# Interface edits in an antibody Fv against a bacterial carboxymuconolactone decarboxylase-like protein

An arginine at the end of a helix marked this site on the target, a bacterial carboxymuconolactone decarboxylase-like domain-containing protein. In the starting antibody Fv, both chains met its side chain. All structures and binding changes described here were computed, not observed.

Target sequence: MKLAEVAPEYYKAWFEAEKAIRRGPLNPVVRELVKIRASQINGCVYCIDLHTTDARLAGETEKRIYQLDAWRESALYDDTERAALAYAEAVTKLGEHGVSDEIWAEVEKHFDEGARAGLVAVTAMINLWNRIGVPLRMQPEVG

Starting Fv: VH: QVQLQQPGAELVKPGASVKLSCKASGYTSNRFYIHWVKQRPGHGLEWIGEIFLFFDLLNYNEKIQKKATLTADKSSSTAFMQLSSLTSEDSAVYYCARSYGHDIMDVWGAGTTVTVSS VL: DILLTQSPAILSVSPGERVSFSCRASQSSGYLFHWYQQRTNGSPRLLIKYVSTRASGIPSRFSGSGSGTDFTLSINSVESEDIANYYCQQASYGEVTFGSGTKLEIK

The predicted pose of the binder on its target:
Amino acid sequence: MKLAEVAPEYYKAWFEAEKAIRRGPLNPVVRELVKIRASQINGCVYCIDLHTTDARLAGETEKRIYQLDAWRESALYDDTERAALAYAEAVTKLGEHGVSDEIWAEVEKHFDEGARAGLVAVTAMINLWNRIGVPLRMQPEVG
Amino acid sequence: QVQLQQPGAELVKPGASVKLSCKASGYTSNRFYIHWVKQRPGHGLEWIGEIFLFFDLLNYNEKIQKKATLTADKSSSTAFMQLSSLTSEDSAVYYCARSYGHDIMDVWGAGTTVTVSS
Amino acid sequence: DILLTQSPAILSVSPGERVSFSCRASQSSGYLFHWYQQRTNGSPRLLIKYVSTRASGIPSRFSGSGSGTDFTLSINSVESEDIANYYCQQASYGEVTFGSGTKLEIK
């Protein structure tokens, strides 16, 4: 099933939300890292391909993309990026402990209120896309 | 290479309408925005609006009098802008430009020069 | 609504000089801030995206900087091919806005 063809109204609404997030105050570098990382955890090959491509077009380096799965061990991410990645992983997995106070405190330390709202929104939104792409077996476009 | 093809010139009479085309080629997906930008002789760039080719998702510049209607044909990867009730103030070059994320215009057409004269 | 004011309207410099283009936003702009070059009778061309990142194929003599309301495009050694109009652009707060433009002339 191609959901965008069957129910385009849902996609249109989701793209309006996506537009609002992209035009908000969250640093676009952080935004793309969050999208890639959540997509890796959820195993969404379509979303990984799309967002690594978008990151490269925006100037992201191959090393930062390749090492993202191991960001805790890597020296390539600053403290602001690390706070966002920890948040994104916690939200994506949403284990029995949710998002800890320690993770949220690091978010508060590195992001002002508008950027925090952007981080919350983009993390939720990418997880929505992953939950569409994975069950529907969506594949990257050729070429 | 991705390219945006626009016709070079349109000569129209006052009060008439014209439909400008912007055909995208050199890619396999239409999941991007086409922006339309007006430039009168000796003037700067004025954003008219944007359309997401895939879903006809539209956004117009609310600061200017609406003269434009944006449409798209997904099957031909072509965006259209119809300008109505033309006056001499509508004589300008009209560019189309592509963006990922609707804000970085990384590919521009050559522009269509619209001349409104009796 | 964000207004982008570019100053001065015209810059006139000698080849090899450093030049800076100013763009001031009427309210704080985010990272969605870009610069374009338009040569006489040509289409605009993307120079700098996201405040400071050069677009593909743009010479290293071009650089961008700024934050908040004040943004700068610089050419560290002007060449004759740089004769053009330069426009800033923002896309924050739900709209796209271009600056008024600055014309670069070579003495």

Binder residues carry H: (heavy) or L: (light) and are numbered sequentially along each chain. Unprefixed residues, including that arginine, Arg23, belong to the target. Each variant was made from, and compared with, the best design so far.

## 1. H:Thr28→Val

H:Thr28, in CDR-H1, only grazed Glu141. In the H:Thr28→Val variant, the predicted interaction with the target was preserved, and the edit was not kept. Valine grazed Glu141 too, suggesting that the hydroxyl contributed little here. Elsewhere, H:Tyr33 and H:Asp103 gained contacts with Arg22.

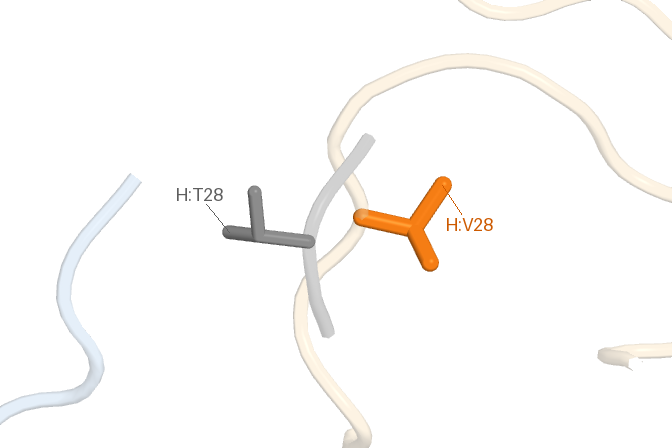
H:Thr28→Val, with the old binder laid onto the new pose and no target residue near enough to draw; close-ups show old side chains gray, new ones orange and target residues blue. In every panel, a dashed line is a polar contact in that particular model; a bond that most other predictions lack is treated as absent in the text.

## 2. H:Phe54→Leu

H:Phe54, in CDR-H2, packed against Ala4. Predicted binding was essentially unaffected by leucine, which was not adopted. It made no steady target contact, while H:Asp103 again formed a salt bridge with Arg22. The ring's contact with Ala4 therefore seemed dispensable.

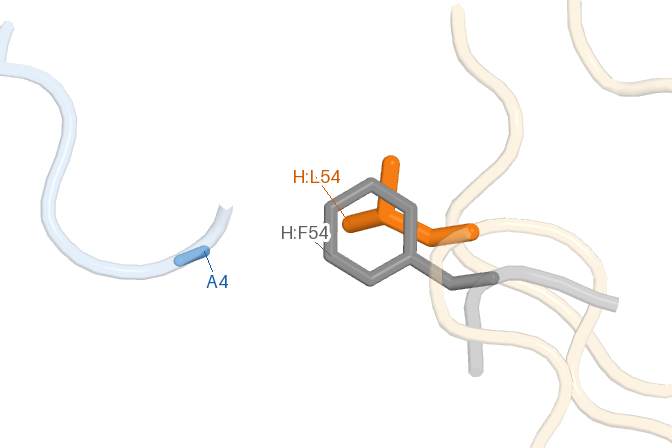
H:Phe54→Leu beside Ala4.

## 3. H:Phe55→Glu

The neighboring H:Phe55 lay against Ala4, Pro8, Tyr11, Lys12 and Phe15. With glutamate there, predicted binding moved downward, and the edit was dropped. No reliable pose emerged. Despite Lys12, this patch was largely nonpolar, so burying a carboxylate was probably costly.

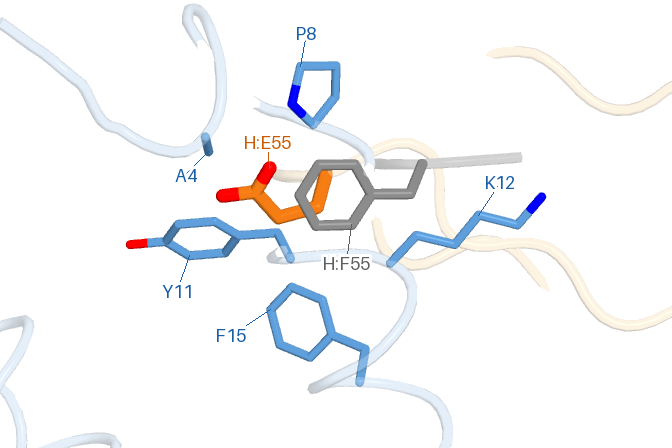
H:Phe55→Glu with Ala4, Pro8, Tyr11, Lys12 and Phe15.

## 4. H:Phe52→Val and H:Leu57→Ile

In CDR-H2, H:Phe52 rested on Phe15 and H:Leu57 on Glu16. After their replacement by valine and isoleucine, predicted binding deteriorated, and both edits were discarded. The pose was uncertain. Two β-branched side chains may have strained the loop, but neither could be blamed individually.

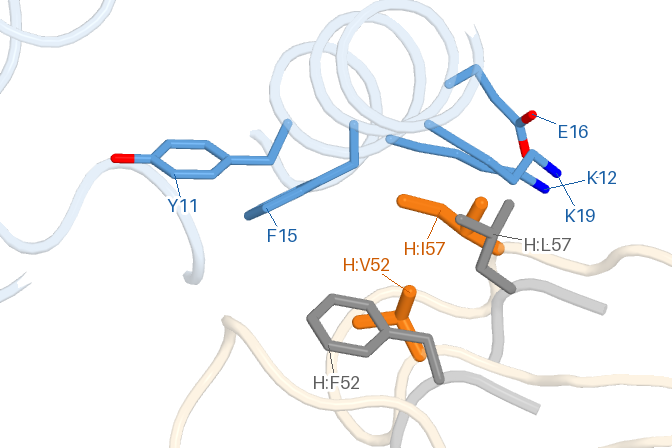
H:Phe52→Val and H:Leu57→Ile near Phe15, Glu16 and Lys19.

## 5. H:Tyr33→Ser

H:Tyr33, in CDR-H1, made only glancing contact with Lys19. In the serine variant, the predicted interaction was greatly weakened, so tyrosine stayed. The complex could not be modelled confidently. So slight a contact did not explain the loss; the ring may have supported the surrounding binding loops.

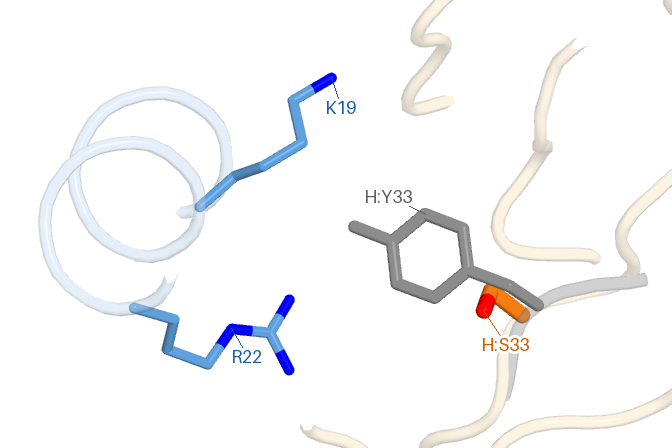
H:Tyr33→Ser near Lys19 and Arg22.

## 6. H:Ser29→Lys and H:Phe52→Ile

Here lysine replaced H:Ser29, which brushed Glu141 from CDR-H1, and isoleucine replaced H:Phe52, which lay on Phe15. Predicted binding was sharply diminished by the pair, which was rejected. Without a dependable pose, the cause remained open. Both this variant and variant 4 put a β-branched residue at H:52, but neither did so alone.

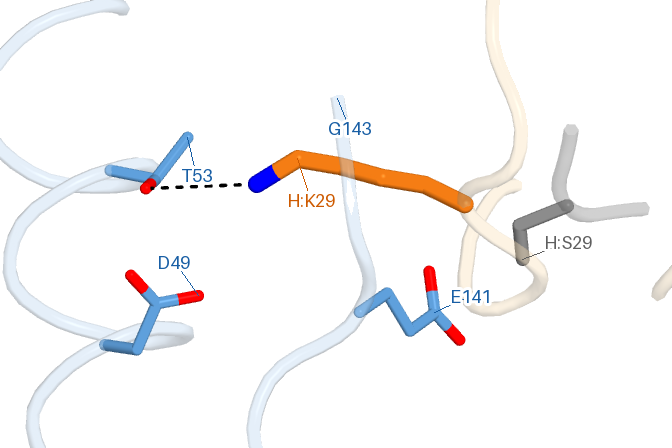
H:Ser29→Lys near Asp49, Thr53, Glu141 and Gly143.

## 7. L:Tyr50→Arg

L:Tyr50, in CDR-L2, packed against Pro28 and Ala58. The predicted change in binding with arginine was steeply downward, and tyrosine was retained. No trustworthy pose was obtained. Arginine probably covered these small nonpolar residues poorly and brought positive charge near Arg31.

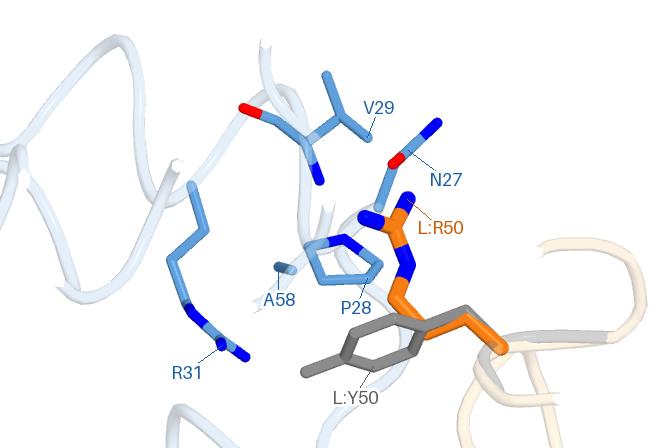
L:Tyr50→Arg, laid onto the earlier design's pose, with Asn27, Pro28, Val29, Arg31 and Ala58.

## 8. H:Phe52→Ala

H:Phe52, which contacted Phe15, was shortened to alanine. Predicted binding remained comparable, and the edit was not carried forward. Alanine had no steady contact, and H:Phe55 left Lys12, but H:Arg31 gained packing against Leu50 and a salt bridge with Asp54, perhaps compensating. Losing this ring was thus unlikely by itself to explain variants 4 and 6.

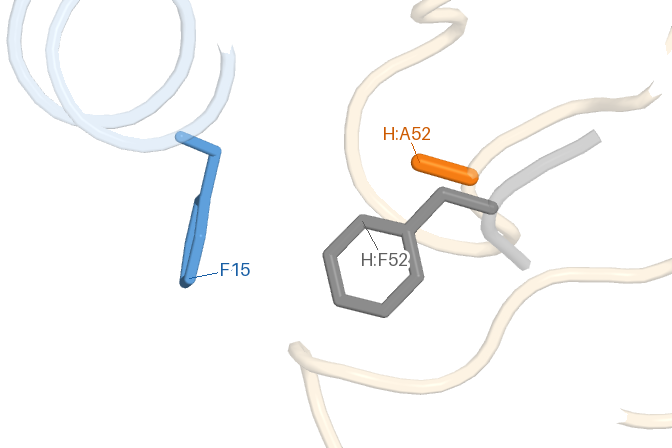
H:Phe52→Ala beside Phe15.

## 9. H:Tyr100→Phe and H:Gly101→Ala

In CDR-H3, H:Tyr100 lay against Leu57 and H:Gly101 skimmed Arg22. In the variant with phenylalanine and alanine, the predicted interaction was weakened, and neither edit was kept. The pose was unreliable. The missing hydroxyl or a less flexible backbone could have been responsible.

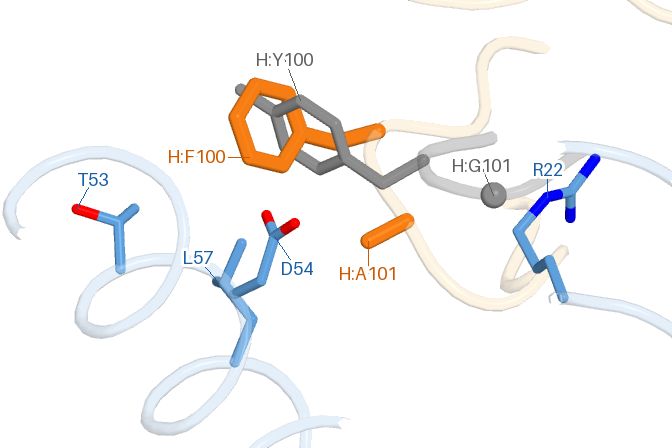
H:Tyr100→Phe and H:Gly101→Ala with Arg22, Thr53, Asp54 and Leu57.

## 10. H:Phe55→Val

Here valine was examined at H:Phe55, whose ring covered Ala4, Pro8, Tyr11, Lys12 and Phe15. Predicted binding was enhanced by it, and this became the best design so far. Valine packed only against Lys12, while H:Phe54 reached Tyr11 and the salt bridge from H:Asp103 to Arg22 appeared again. A smaller residue may have let the neighboring ring settle against the helix without the burden of glutamate's charge.

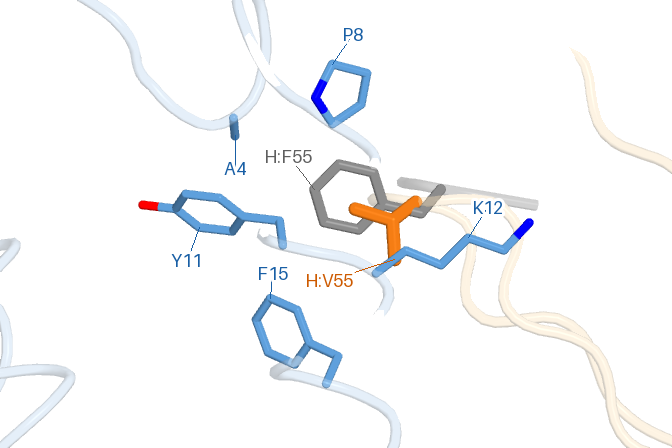
H:Phe55→Val with Ala4, Pro8, Tyr11, Lys12 and Phe15.

## 11. H:Leu57→Lys and L:Tyr50→Phe

H:Leu57 now packed against Phe15, Glu16 and Lys19, and L:Tyr50 still against Pro28 and Ala58. With lysine and phenylalanine in their places, predicted binding fell steeply, and both edits were dropped. No pose was convincing. The new lysine may have been repelled by Lys19, although the lost tyrosine hydroxyl could also have mattered.

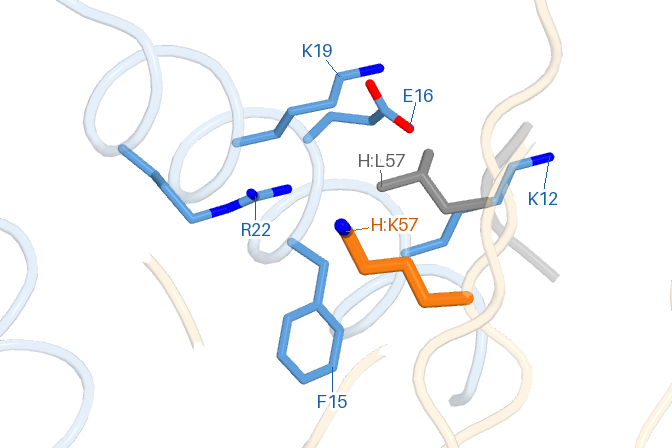
H:Leu57→Lys among Lys12, Phe15, Glu16, Lys19 and Arg22.

## 12. H:Glu50→Tyr and H:Leu58→Ile

In CDR-H2, H:Glu50 formed a salt bridge with Arg23, and H:Leu58 scarcely reached Lys19. After the change to tyrosine and isoleucine, predicted binding deteriorated markedly, and the pair was set aside. The pose was uncertain. Removing a charge partner of Arg23 was the likelier cause, though that edit was not tested alone.

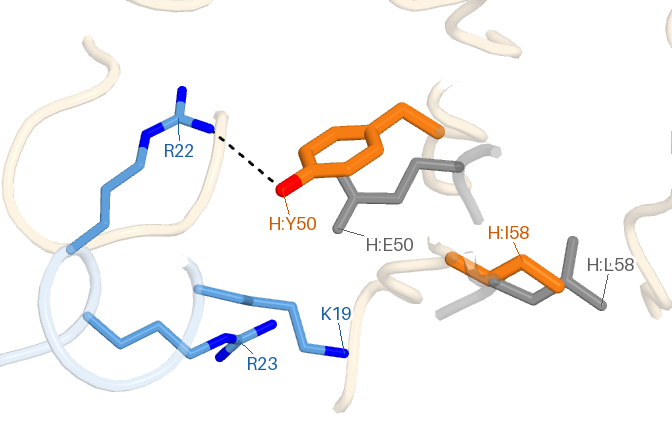
H:Glu50→Tyr and H:Leu58→Ile near Lys19, Arg22 and Arg23.

## 13. L:Leu32→Asn and L:Gly94→Asn

L:Leu32, in CDR-L1, packed against Arg23, to which L:Gly94, in CDR-L3, made a backbone hydrogen bond. In the double asparagine variant, the predicted interaction was greatly strengthened, making it the best design so far.

L:Asn32 hydrogen-bonded to the backbone of Arg22 and Gly24, whereas L:Asn94 had no steady contact. L:Tyr31 gained packing against Leu26 and L:Ala91 against Arg23. The backbone of L:Ser92 also bonded to Arg23, while L:Tyr93 lost a backbone-to-backbone bond with it. An amide plausibly suited the exposed backbone at the helix end better than leucine, but L:Asn94 may also have helped by reshaping CDR-L3.

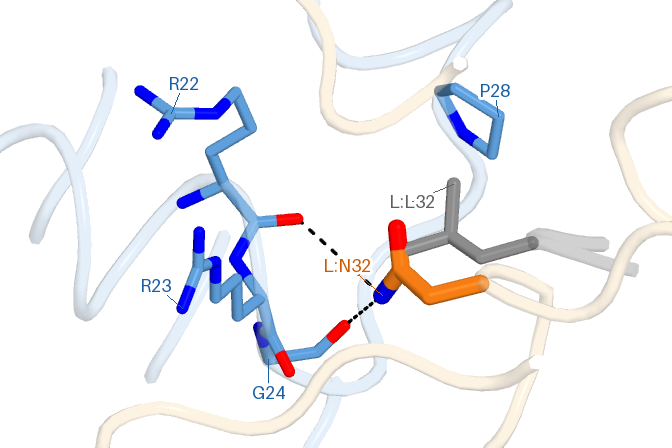
L:Leu32→Asn with Arg22, Arg23, Gly24 and Pro28.

## 14. H:Asp103→Trp

H:Asp103, in CDR-H3, packed against Arg22 and Arg23 and formed salt bridges with both. Predicted binding was diminished by tryptophan, so aspartate stayed. The indole still lay on Arg23, but both bridges were gone. L:Asn32 lost its bond to Arg22, and L:Tyr31 and L:Tyr50 left Leu26 and Ala58, respectively. New contacts from H:Tyr33 and H:Glu50 to Lys19, and from H:Gly101 to Arg23, apparently could not make up for these losses.

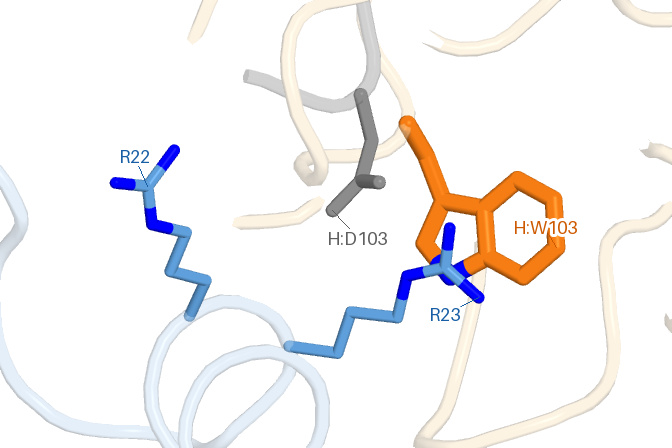
H:Asp103→Trp beside Arg22 and Arg23.

## The final design and what the target favored

The best design overall was variant 13, carrying H:Phe55→Val, L:Leu32→Asn and L:Gly94→Asn. Its interface was modelled confidently, and its predicted binding far exceeded that of the starting Fv.

Final Fv: VH: QVQLQQPGAELVKPGASVKLSCKASGYTSNRFYIHWVKQRPGHGLEWIGEIFLFVDLLNYNEKIQKKATLTADKSSSTAFMQLSSLTSEDSAVYYCARSYGHDIMDVWGAGTTVTVSS VL: DILLTQSPAILSVSPGERVSFSCRASQSSGYNFHWYQQRTNGSPRLLIKYVSTRASGIPSRFSGSGSGTDFTLSINSVESEDIANYYCQQASYNEVTFGSGTKLEIK

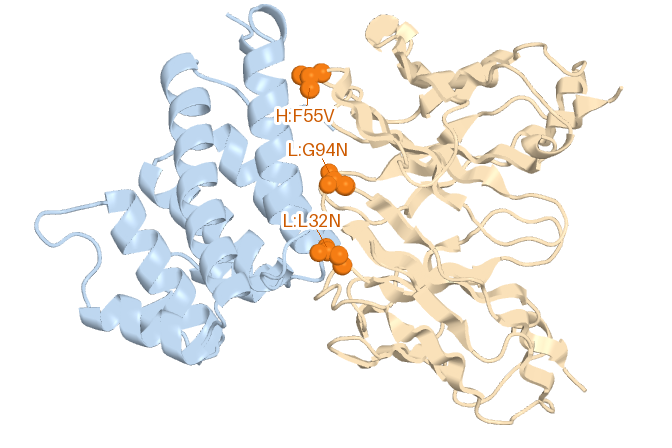
The final complex, with the target pale blue, the binder pale orange and side chains that differ from the start as orange spheres.

The predictions favored acidic side chains at H:50, facing Arg23, and H:103, facing both Arg22 and Arg23. They also favored asparagine at L:32, bonding to the adjacent target backbone, though it was only tested together with L:Asn94. Around this polar center, they favored nonpolar packing: compact valine at H:55 against Lys12, leucine at H:57 against Phe15 and Glu16, and tyrosine at L:50 against Pro28 and Ala58. Tyrosine at H:33 was worth keeping despite little direct contact, whereas the rings at H:52 and H:54 were individually replaceable in the starting design.

The predictions argued against glutamate at H:55, arginine at L:50, serine at H:33 and tryptophan at H:103. Paired edits suggested, less firmly, avoiding β-branching at H:52, lysine at H:57, loss of the H:50 carboxylate and changes to H:Tyr100 and H:Gly101.